Mutational analysis of a minibinder against a DUF1320 domain-containing protein

A tryptophan on a strand near the C terminus is the most distinctive residue of this site on the target, a DUF1320 domain-containing protein. The site also takes in a proline-rich loop and a helix bearing two more tryptophans. All structures and binding effects described here were computed, not measured.

Target sequence: MTAYATLAEYVQEFGLEETCQLLRDEGGDLLTPELLREGIADEYSPERTADERDACDRAMARLSAMLDQTSRFMDGYLRANVRLPLLQADIDQTPLKTCCLALTRCSLQDDPDNATDLQEKRCKSWYDWLRDVSTGRVRLLPPPVASGRRVLWGKVDSGYDWGNYGR

Starting binder sequence: SNYYFPASYSREVRVAMLRSMLRWVINQIGEDEFPISEEEQQEIINELAAEDEDGTDDQLEALREIILERYGIYFEVVDDQ

Predicted complex (target, then binder):
Amino acid sequence: MTAYATLAEYVQEFGLEETCQLLRDEGGDLLTPELLREGIADEYSPERTADERDACDRAMARLSAMLDQTSRFMDGYLRANVRLPLLQADIDQTPLKTCCLALTRCSLQDDPDNATDLQEKRCKSWYDWLRDVSTGRVRLLPPPVASGRRVLWGKVDSGYDWGNYGR
Amino acid sequence: SNYYFPASYSREVRVAMLRSMLRWVINQIGEDEFPISEEEQQEIINELAAEDEDGTDDQLEALREIILERYGIYFEVVDDQ
Repeated sequence: MTAYATLAEYVQEFGLEETCQLLRDEGGDLLTPELLREGIADEYSPERTADERDACDRAMARLSAMLDQTSRFMDGYLRANVRLPLLQADIDQTPLKTCCLALTRCSLQDDPDNATDLQEKRCKSWYDWLRDVSTGRVRLLPPPVASGRRVLWGKVDSGYDWGNYGR
Repeated sequence: SNYYFPASYSREVRVAMLRSMLRWVINQIGEDEFPISEEEQQEIINELAAEDEDGTDDQLEALREIILERYGIYFEVVDDQ
């Protein structure tokens, strides 16, 4: 069972500098944005010391554990109305990856002295979305292919056969 | 239609939902019939997501209107074929 998002996707979304700061307890003073970049790429420079590699490995392990924990948390909500596991193509088309990244960030920011009102609203909104999907108030988009839902379409200036243009 | 979401969601959540909805519609119509760039997609998403808490909950209707206006394409979502 894999997480809905990867370490690389987390850093792409939020940046190396913030990610290092949030992982400071695990990585300590040795953890730098460039060291984290190297560790995520699995390409440590030859001059990296064992202590540097160990610090980065601890930080990456923390982030990976939080991505996994967040994904299992999301599954708890989703399975009420969504057949799991989802196909990877369906995951990539839905907001689930973005949700996983955002809620993982929320978990890493679990220090009231660091939270802002805007951050709290963003975190709450993703929890609200998951709850709404679980109760059926909001549908997971796009709908699964097996649902039979599709789009009928046509061009206003080019054709009138509305029944045939839903492809 | 049941393809709406509360305007009270944060902008981040609304953007993610609108992106998924728009991309689904594009995939259903096909790039040959609906040639829209990534930049144009983002522009539509940002315009629709700019609504504050007083915005409409019917985001599919809002998307349908903007696509018709700018691209001359009308679409409907149909269930259970």

The binder had 81 residues, and all higher residue numbers below belong to the target. In the starting model, its first helix ran from target Trp126 and Trp129, past Pro95 and Leu141, to Trp153. Its strand and the adjoining loop formed backbone hydrogen bonds along the target from Arg150 to Val156. Each variant was made from, and compared with, the best design so far.

For the Ile73Val/Glu76Trp variant, predicted binding affinity held steady. The shorter Val73 still reached target Lys155 but no longer Trp153. Trp76 kept the backbone hydrogen bond to target Leu152 and added no contact, consistent with strand pairing that depends little on this side chain. The starting design was retained.

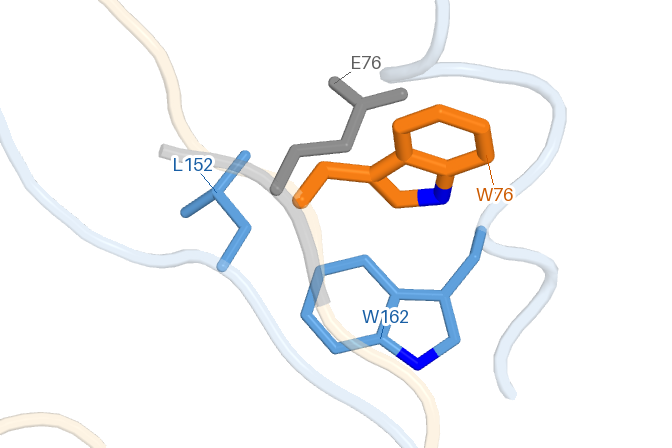
Glu76Trp beside target Leu152 and Trp162, with the old side chain in gray, the new one in orange and target residues in blue. Each close-up shows one of several predicted models, with close polar atoms joined by dashes; some don't hold up in repeat predictions, and the text doesn't count them.

Glu12Asp/Phe75Tyr was judged a gain for predicted binding. Asp12, shorter by one methylene, preserved the hydrogen bond and packing with target Trp126 and also met Arg122, whose positive charge may suit a nearby carboxylate. Tyr75 lay against target Val151 and Trp153 as phenylalanine had. This comparison did not separate the two mutations, and both were carried forward.

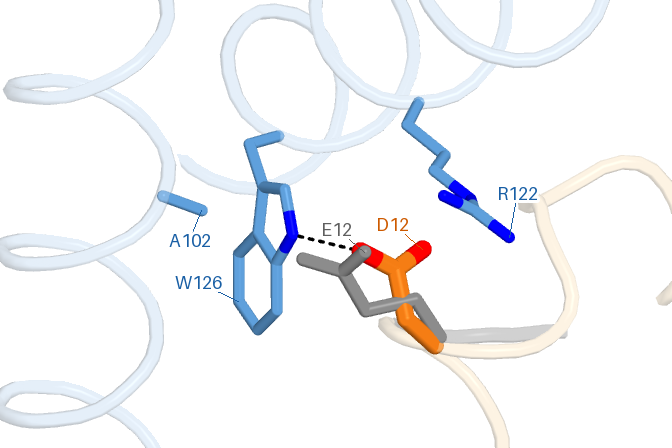
Glu12Asp with target Ala102, Arg122 and Trp126.

Modeling suggested that, with Ser20Lys/Met21Lys, the binder lost a great deal of affinity for the target. Lys20 hydrogen-bonded to the backbone of target Asp92 instead of Gln93, and both positions lost contact with Leu141, leaving Lys21 without a stable partner. Long, charged side chains probably fit poorly beside this nonpolar residue. The pair was discarded.

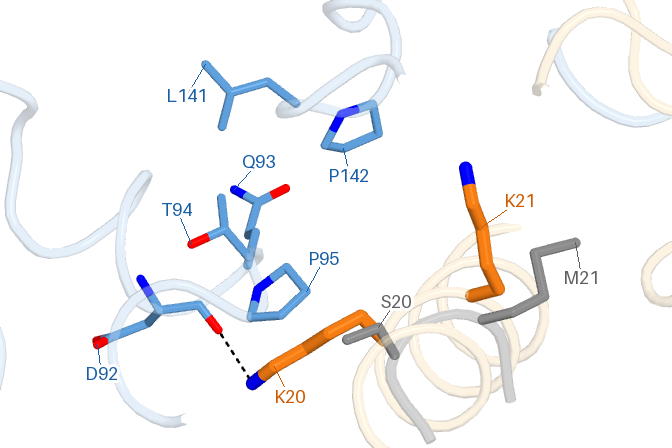
Ser20Lys/Met21Lys with target Asp92, Gln93, Pro95 and Leu141.

For the Val13Met/Met17Ile variant, computed affinity declined sharply. Met13 kept the partners of valine, but Ile17 touched target Pro95 in place of Trp129 and Leu141, and binder Asp12 left Trp126 while forming a salt bridge with Arg122. Branched isoleucine may lack the reach of methionine, or extra bulk at position 13 may have displaced the helix. Neither was kept.

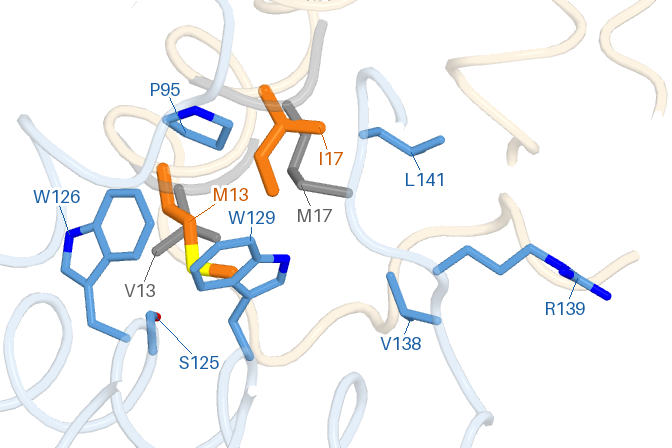
Val13Met/Met17Ile with target Pro95, Trp126, Trp129 and Leu141.

Ser10Gln/Asp79Gln amounted to a large loss for predicted binding and was dropped. Gln10 preserved the backbone hydrogen bond to target Ser125, whereas Gln79 exchanged a salt bridge with Arg149 for hydrogen bonds to that residue and the Ser147 backbone. Either the missing charge or crowding at position 10 could have been responsible.

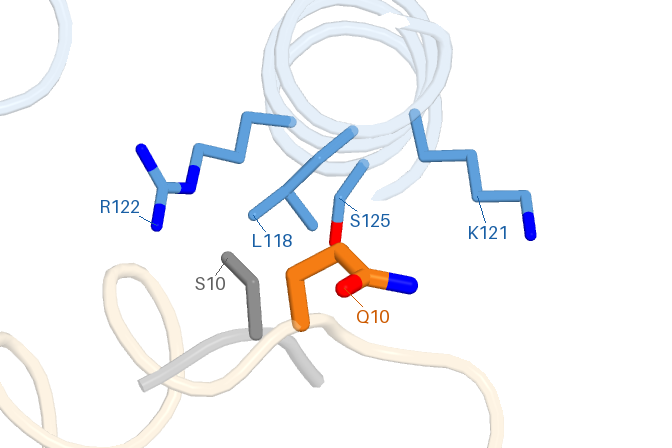
Ser10Gln with target Lys121, Arg122 and Ser125.

Modeling indicated that, with Ile29Tyr/Tyr75Leu, the binder retained about the same affinity. Both new side chains still rested against target Trp153, and Leu75 also kept Val151. An aromatic ring was added at one position and removed at the other, which may have conserved the overall nonpolar cover. The best design so far was unchanged.

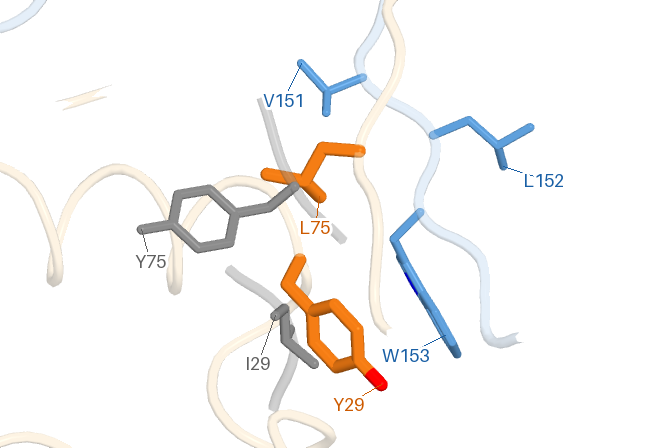
Ile29Tyr/Tyr75Leu with target Val151, Leu152 and Trp153.

For the Ser8Gln/Leu60Tyr variant, expected affinity stayed level. Binder position 8 only grazed the target before and after, and Tyr60 took over the contact of leucine with target Leu141. A new hydrogen bond from binder Tyr4 to target Arg137 brought no evident net benefit, and the mutations were not adopted.

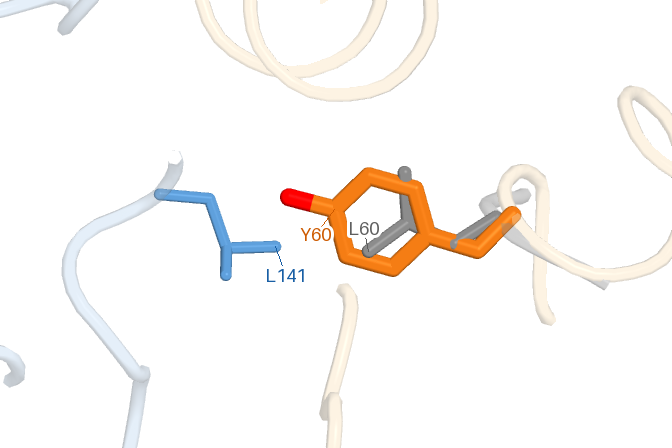
Leu60Tyr beside target Leu141.

Ala16Leu/Met17Trp represented a severe loss for predicted binding and was rejected. Ala16 had fitted against target Pro95 and Trp126, and Met17 against Trp129 and Leu141. The variant could not be placed reliably on the target, so its contacts are unknown. Enlarging two neighbors on a closely fitted helix face plausibly overfilled the space.

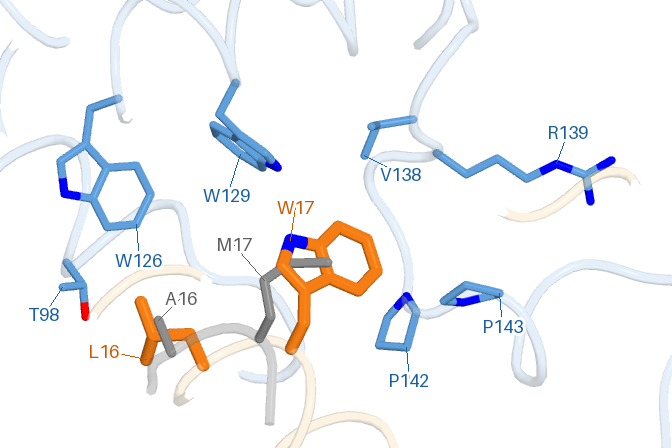
Ala16Leu/Met17Trp with target Thr98, Trp126 and Trp129.

Modeling suggested that, upon the reversion Asp12Glu, the binder lost affinity. Glutamate maintained the hydrogen bond to target Trp126, but neither it nor binder Ser10 lay against Arg122 any longer. Because the charge and binder Tyr75 were unchanged, the result pointed to a preference for the shorter side chain. Asp12 was retained.

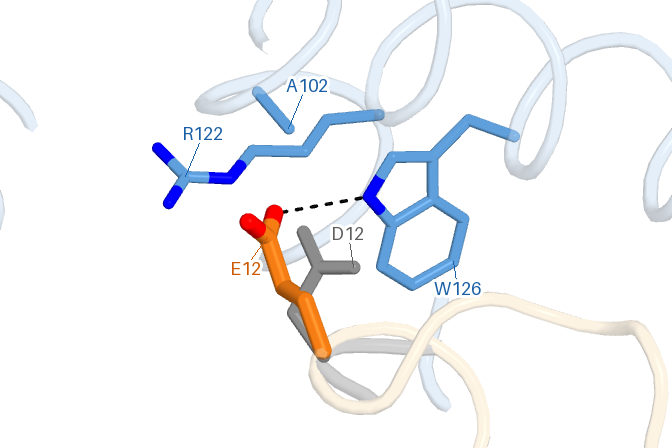
Asp12Glu with target Ala102, Arg122 and Trp126.

For the Tyr75Trp variant, predicted affinity declined, so tyrosine stayed. The indole touched target Val151 and Trp153 just as the smaller ring had, and binder Ala16 gained a contact with target Thr98. These contacts did not explain the decline.

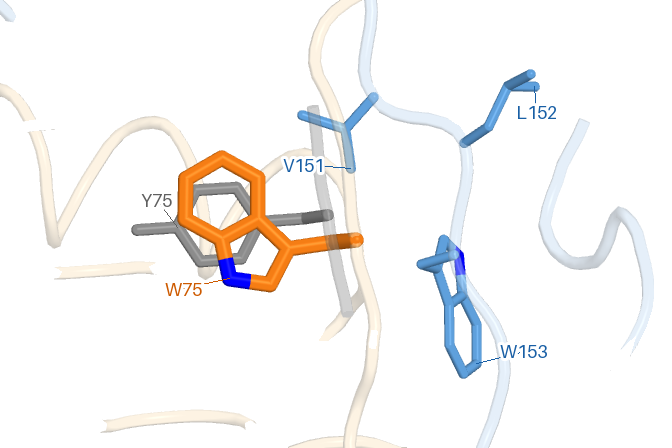
Tyr75Trp with target Val151, Leu152 and Trp153.

Ser20Asp was assessed as a loss for modeled binding and was set aside. The serine hydrogen bond to the target Gln93 backbone disappeared, as did the contact with Leu141, leaving aspartate against Thr94 and Pro95. A carboxylate cannot donate a hydrogen bond as a hydroxyl can, and it is costly to bury. Together with the Lys20 variant, this suggested a place for a small, neutral residue.

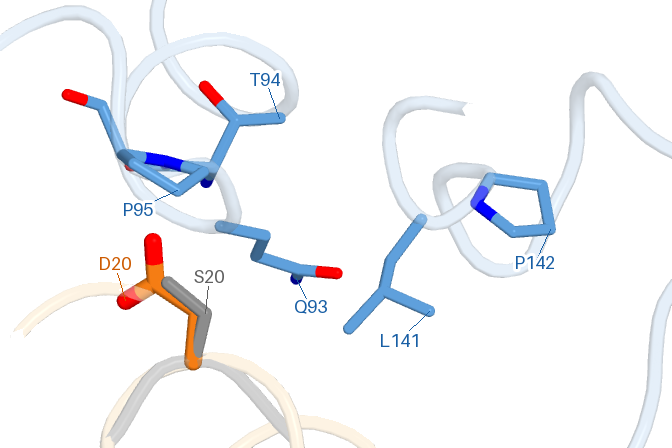
Ser20Asp with target Gln93, Thr94, Pro95 and Leu141.

The calculations suggested that, with Pro6Gln/Tyr74Met, the binder gave up affinity. Met74 remained paired with the backbone of target Gly154 but lacked the contact of tyrosine with Tyr165. Gln6 lost the glancing contacts of proline with target Asp132, Arg137 and Val138. Lost aromatic packing or a more flexible binder loop could account for the result. Neither mutation was carried forward.

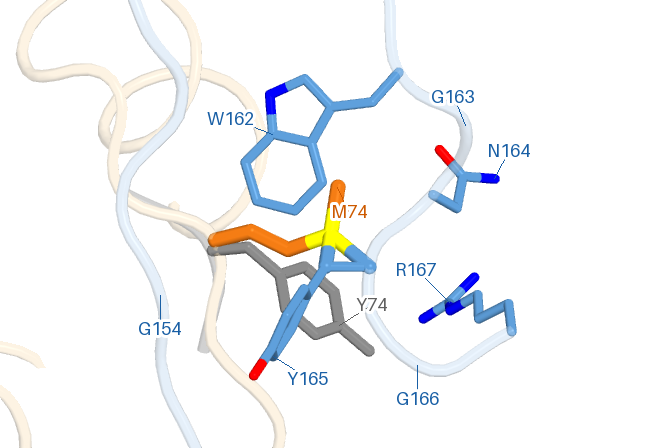
Tyr74Met with target Gly154, Trp162 and Tyr165.

For the Gln28Glu variant, predicted binding affinity improved, and it became the best design so far. Local contacts did not explain this: Glu28 still touched target Val151 but lost the hydrogen bond to its backbone and the packing against Arg150. Elsewhere, binder Tyr3 gained a hydrogen bond to target Arg139, and binder Asp80 paired with the Ser147 backbone. The added negative charge may have complemented this arginine-rich region at longer range.

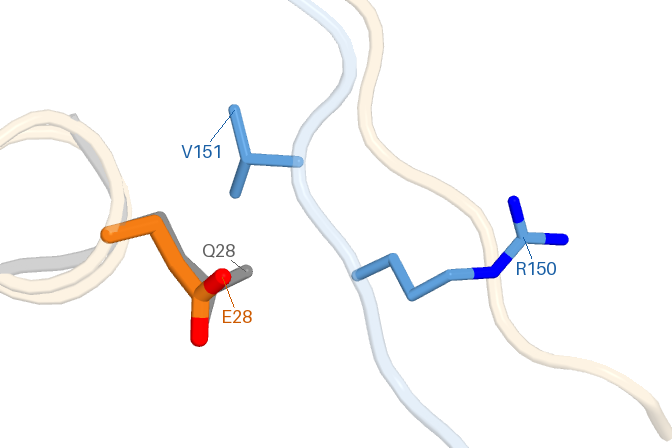
Gln28Glu with target Arg150 and Val151.

Tyr3Gln counted as a loss for predicted binding and was not kept. Tyrosine had hydrogen-bonded to target Arg139 and lain across Arg139, Leu141 and Pro143. Glutamine bonded to the Arg139 backbone and packed only against Leu141, which binder Met17 and Ser20 no longer reached. The broad ring probably helped seat this target loop against the binder helix.

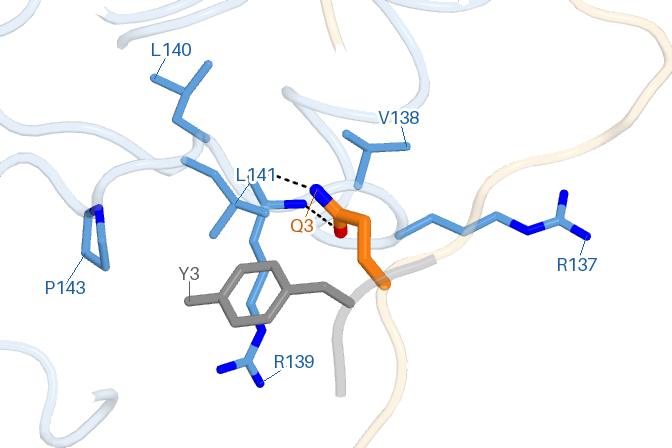
Tyr3Gln with target Arg139, Leu141 and Pro143.

Modeling suggested that, with Asn2Leu/Glu28Ala, the binder lost affinity. Leu2 gave up a marginal contact with target Arg139, and Ala28 still touched Val151, while binder Tyr3 lost its hydrogen bond to Arg139 and its packing with Leu141 and Pro143. The result was compatible with a useful charge at position 28, although a disturbed N terminus could equally explain it. Asn2 and Glu28 remained.

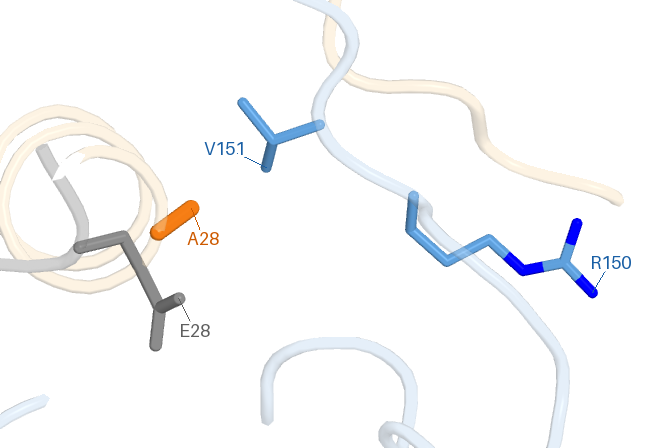
Glu28Ala with target Arg150 and Val151.

For the Phe5Leu/Glu76Val variant, computed affinity was essentially unchanged, and the pair was not adopted. Phe5 had only brushed target Val138, so leucine had little to lose there. Val76, like tryptophan earlier, preserved the backbone hydrogen bond to target Leu152, again suggesting a permissive position.

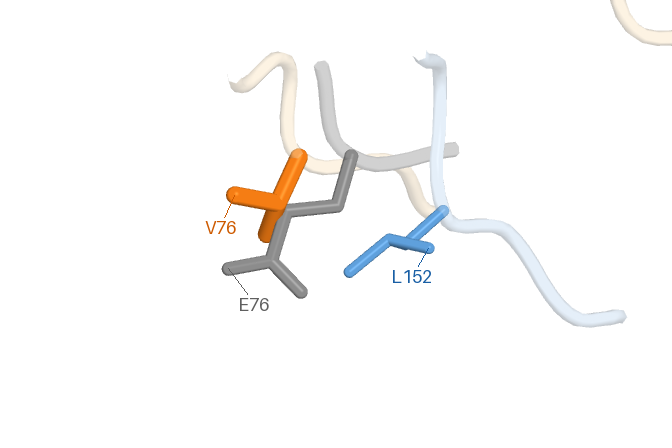
Glu76Val beside target Leu152.

Ile29Tyr/Glu76Met registered as a large loss for predicted binding and was discarded. Tyr29 still met target Trp153 and Met76 still paired with Leu152, so local contacts offered no explanation. Farther away, binder Tyr3 and Met17 lost target Leu141, and Tyr3 lost its hydrogen bond to Arg139. Tyr29 had been tolerated alongside Leu75 and Gln28, so crowding with Tyr75 was one possibility, but neither mutation was tested alone.

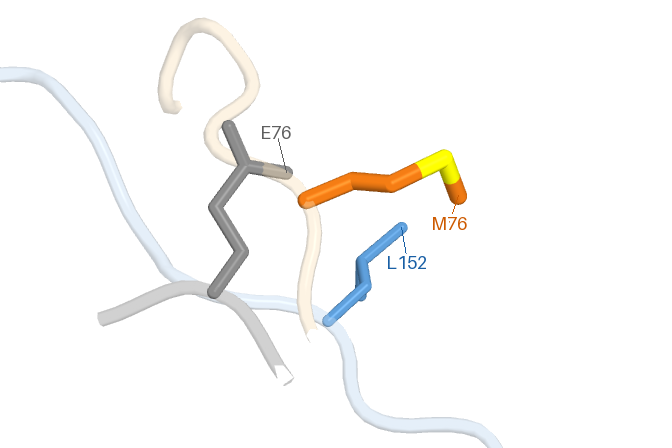
Glu76Met beside target Leu152.

The best design overall carried Glu12Asp/Gln28Glu/Phe75Tyr. It was predicted to bind far better than the starting design, and its interface was modeled with confidence.

Final binder sequence: SNYYFPASYSRDVRVAMLRSMLRWVINEIGEDEFPISEEEQQEIINELAAEDEDGTDDQLEALREIILERYGIYYEVVDDQ

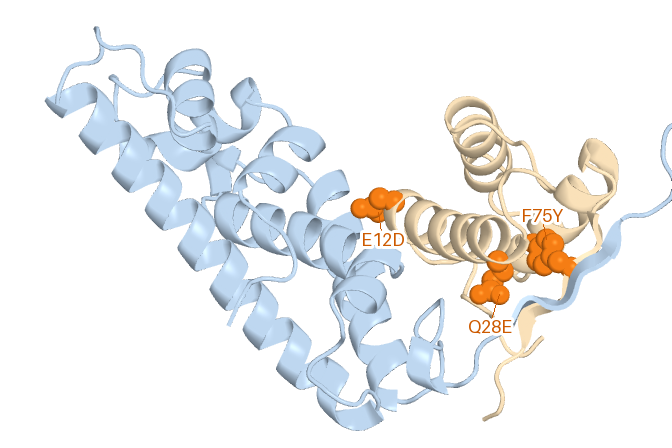
The final complex, with the target in pale blue, the binder in pale orange and the Glu12Asp/Gln28Glu/Phe75Tyr side chains as orange spheres.

Taken together, the predictions favored a closely fitted binder helix, with a short acidic residue at position 12 against target Arg122 and Trp126, compact Val13 and Ala16 beside Trp126, and flexible, nonpolar Met17 and Met21 on Leu141. They also favored a small hydrogen-bond donor at position 20, tyrosine at position 3 across the target loop, and glutamate at position 28. Along the target strand, backbone pairing carried the interface, with binder Ile29 and Tyr75 covering Trp153, although the separate benefit of Tyr75 over phenylalanine was not established. Binder Tyr9, Trp24, Glu33 and Val78 also made contacts but were never varied.

The predictions argued against a charge at position 20, a longer acid at 12, tryptophan at 75 and glutamine at 3. On the less certain evidence of paired mutations, they also disfavored added bulk or branching at positions 13, 16 and 17, lysine at 21, and replacement of Ser10, Tyr74 or the acidic Asp79.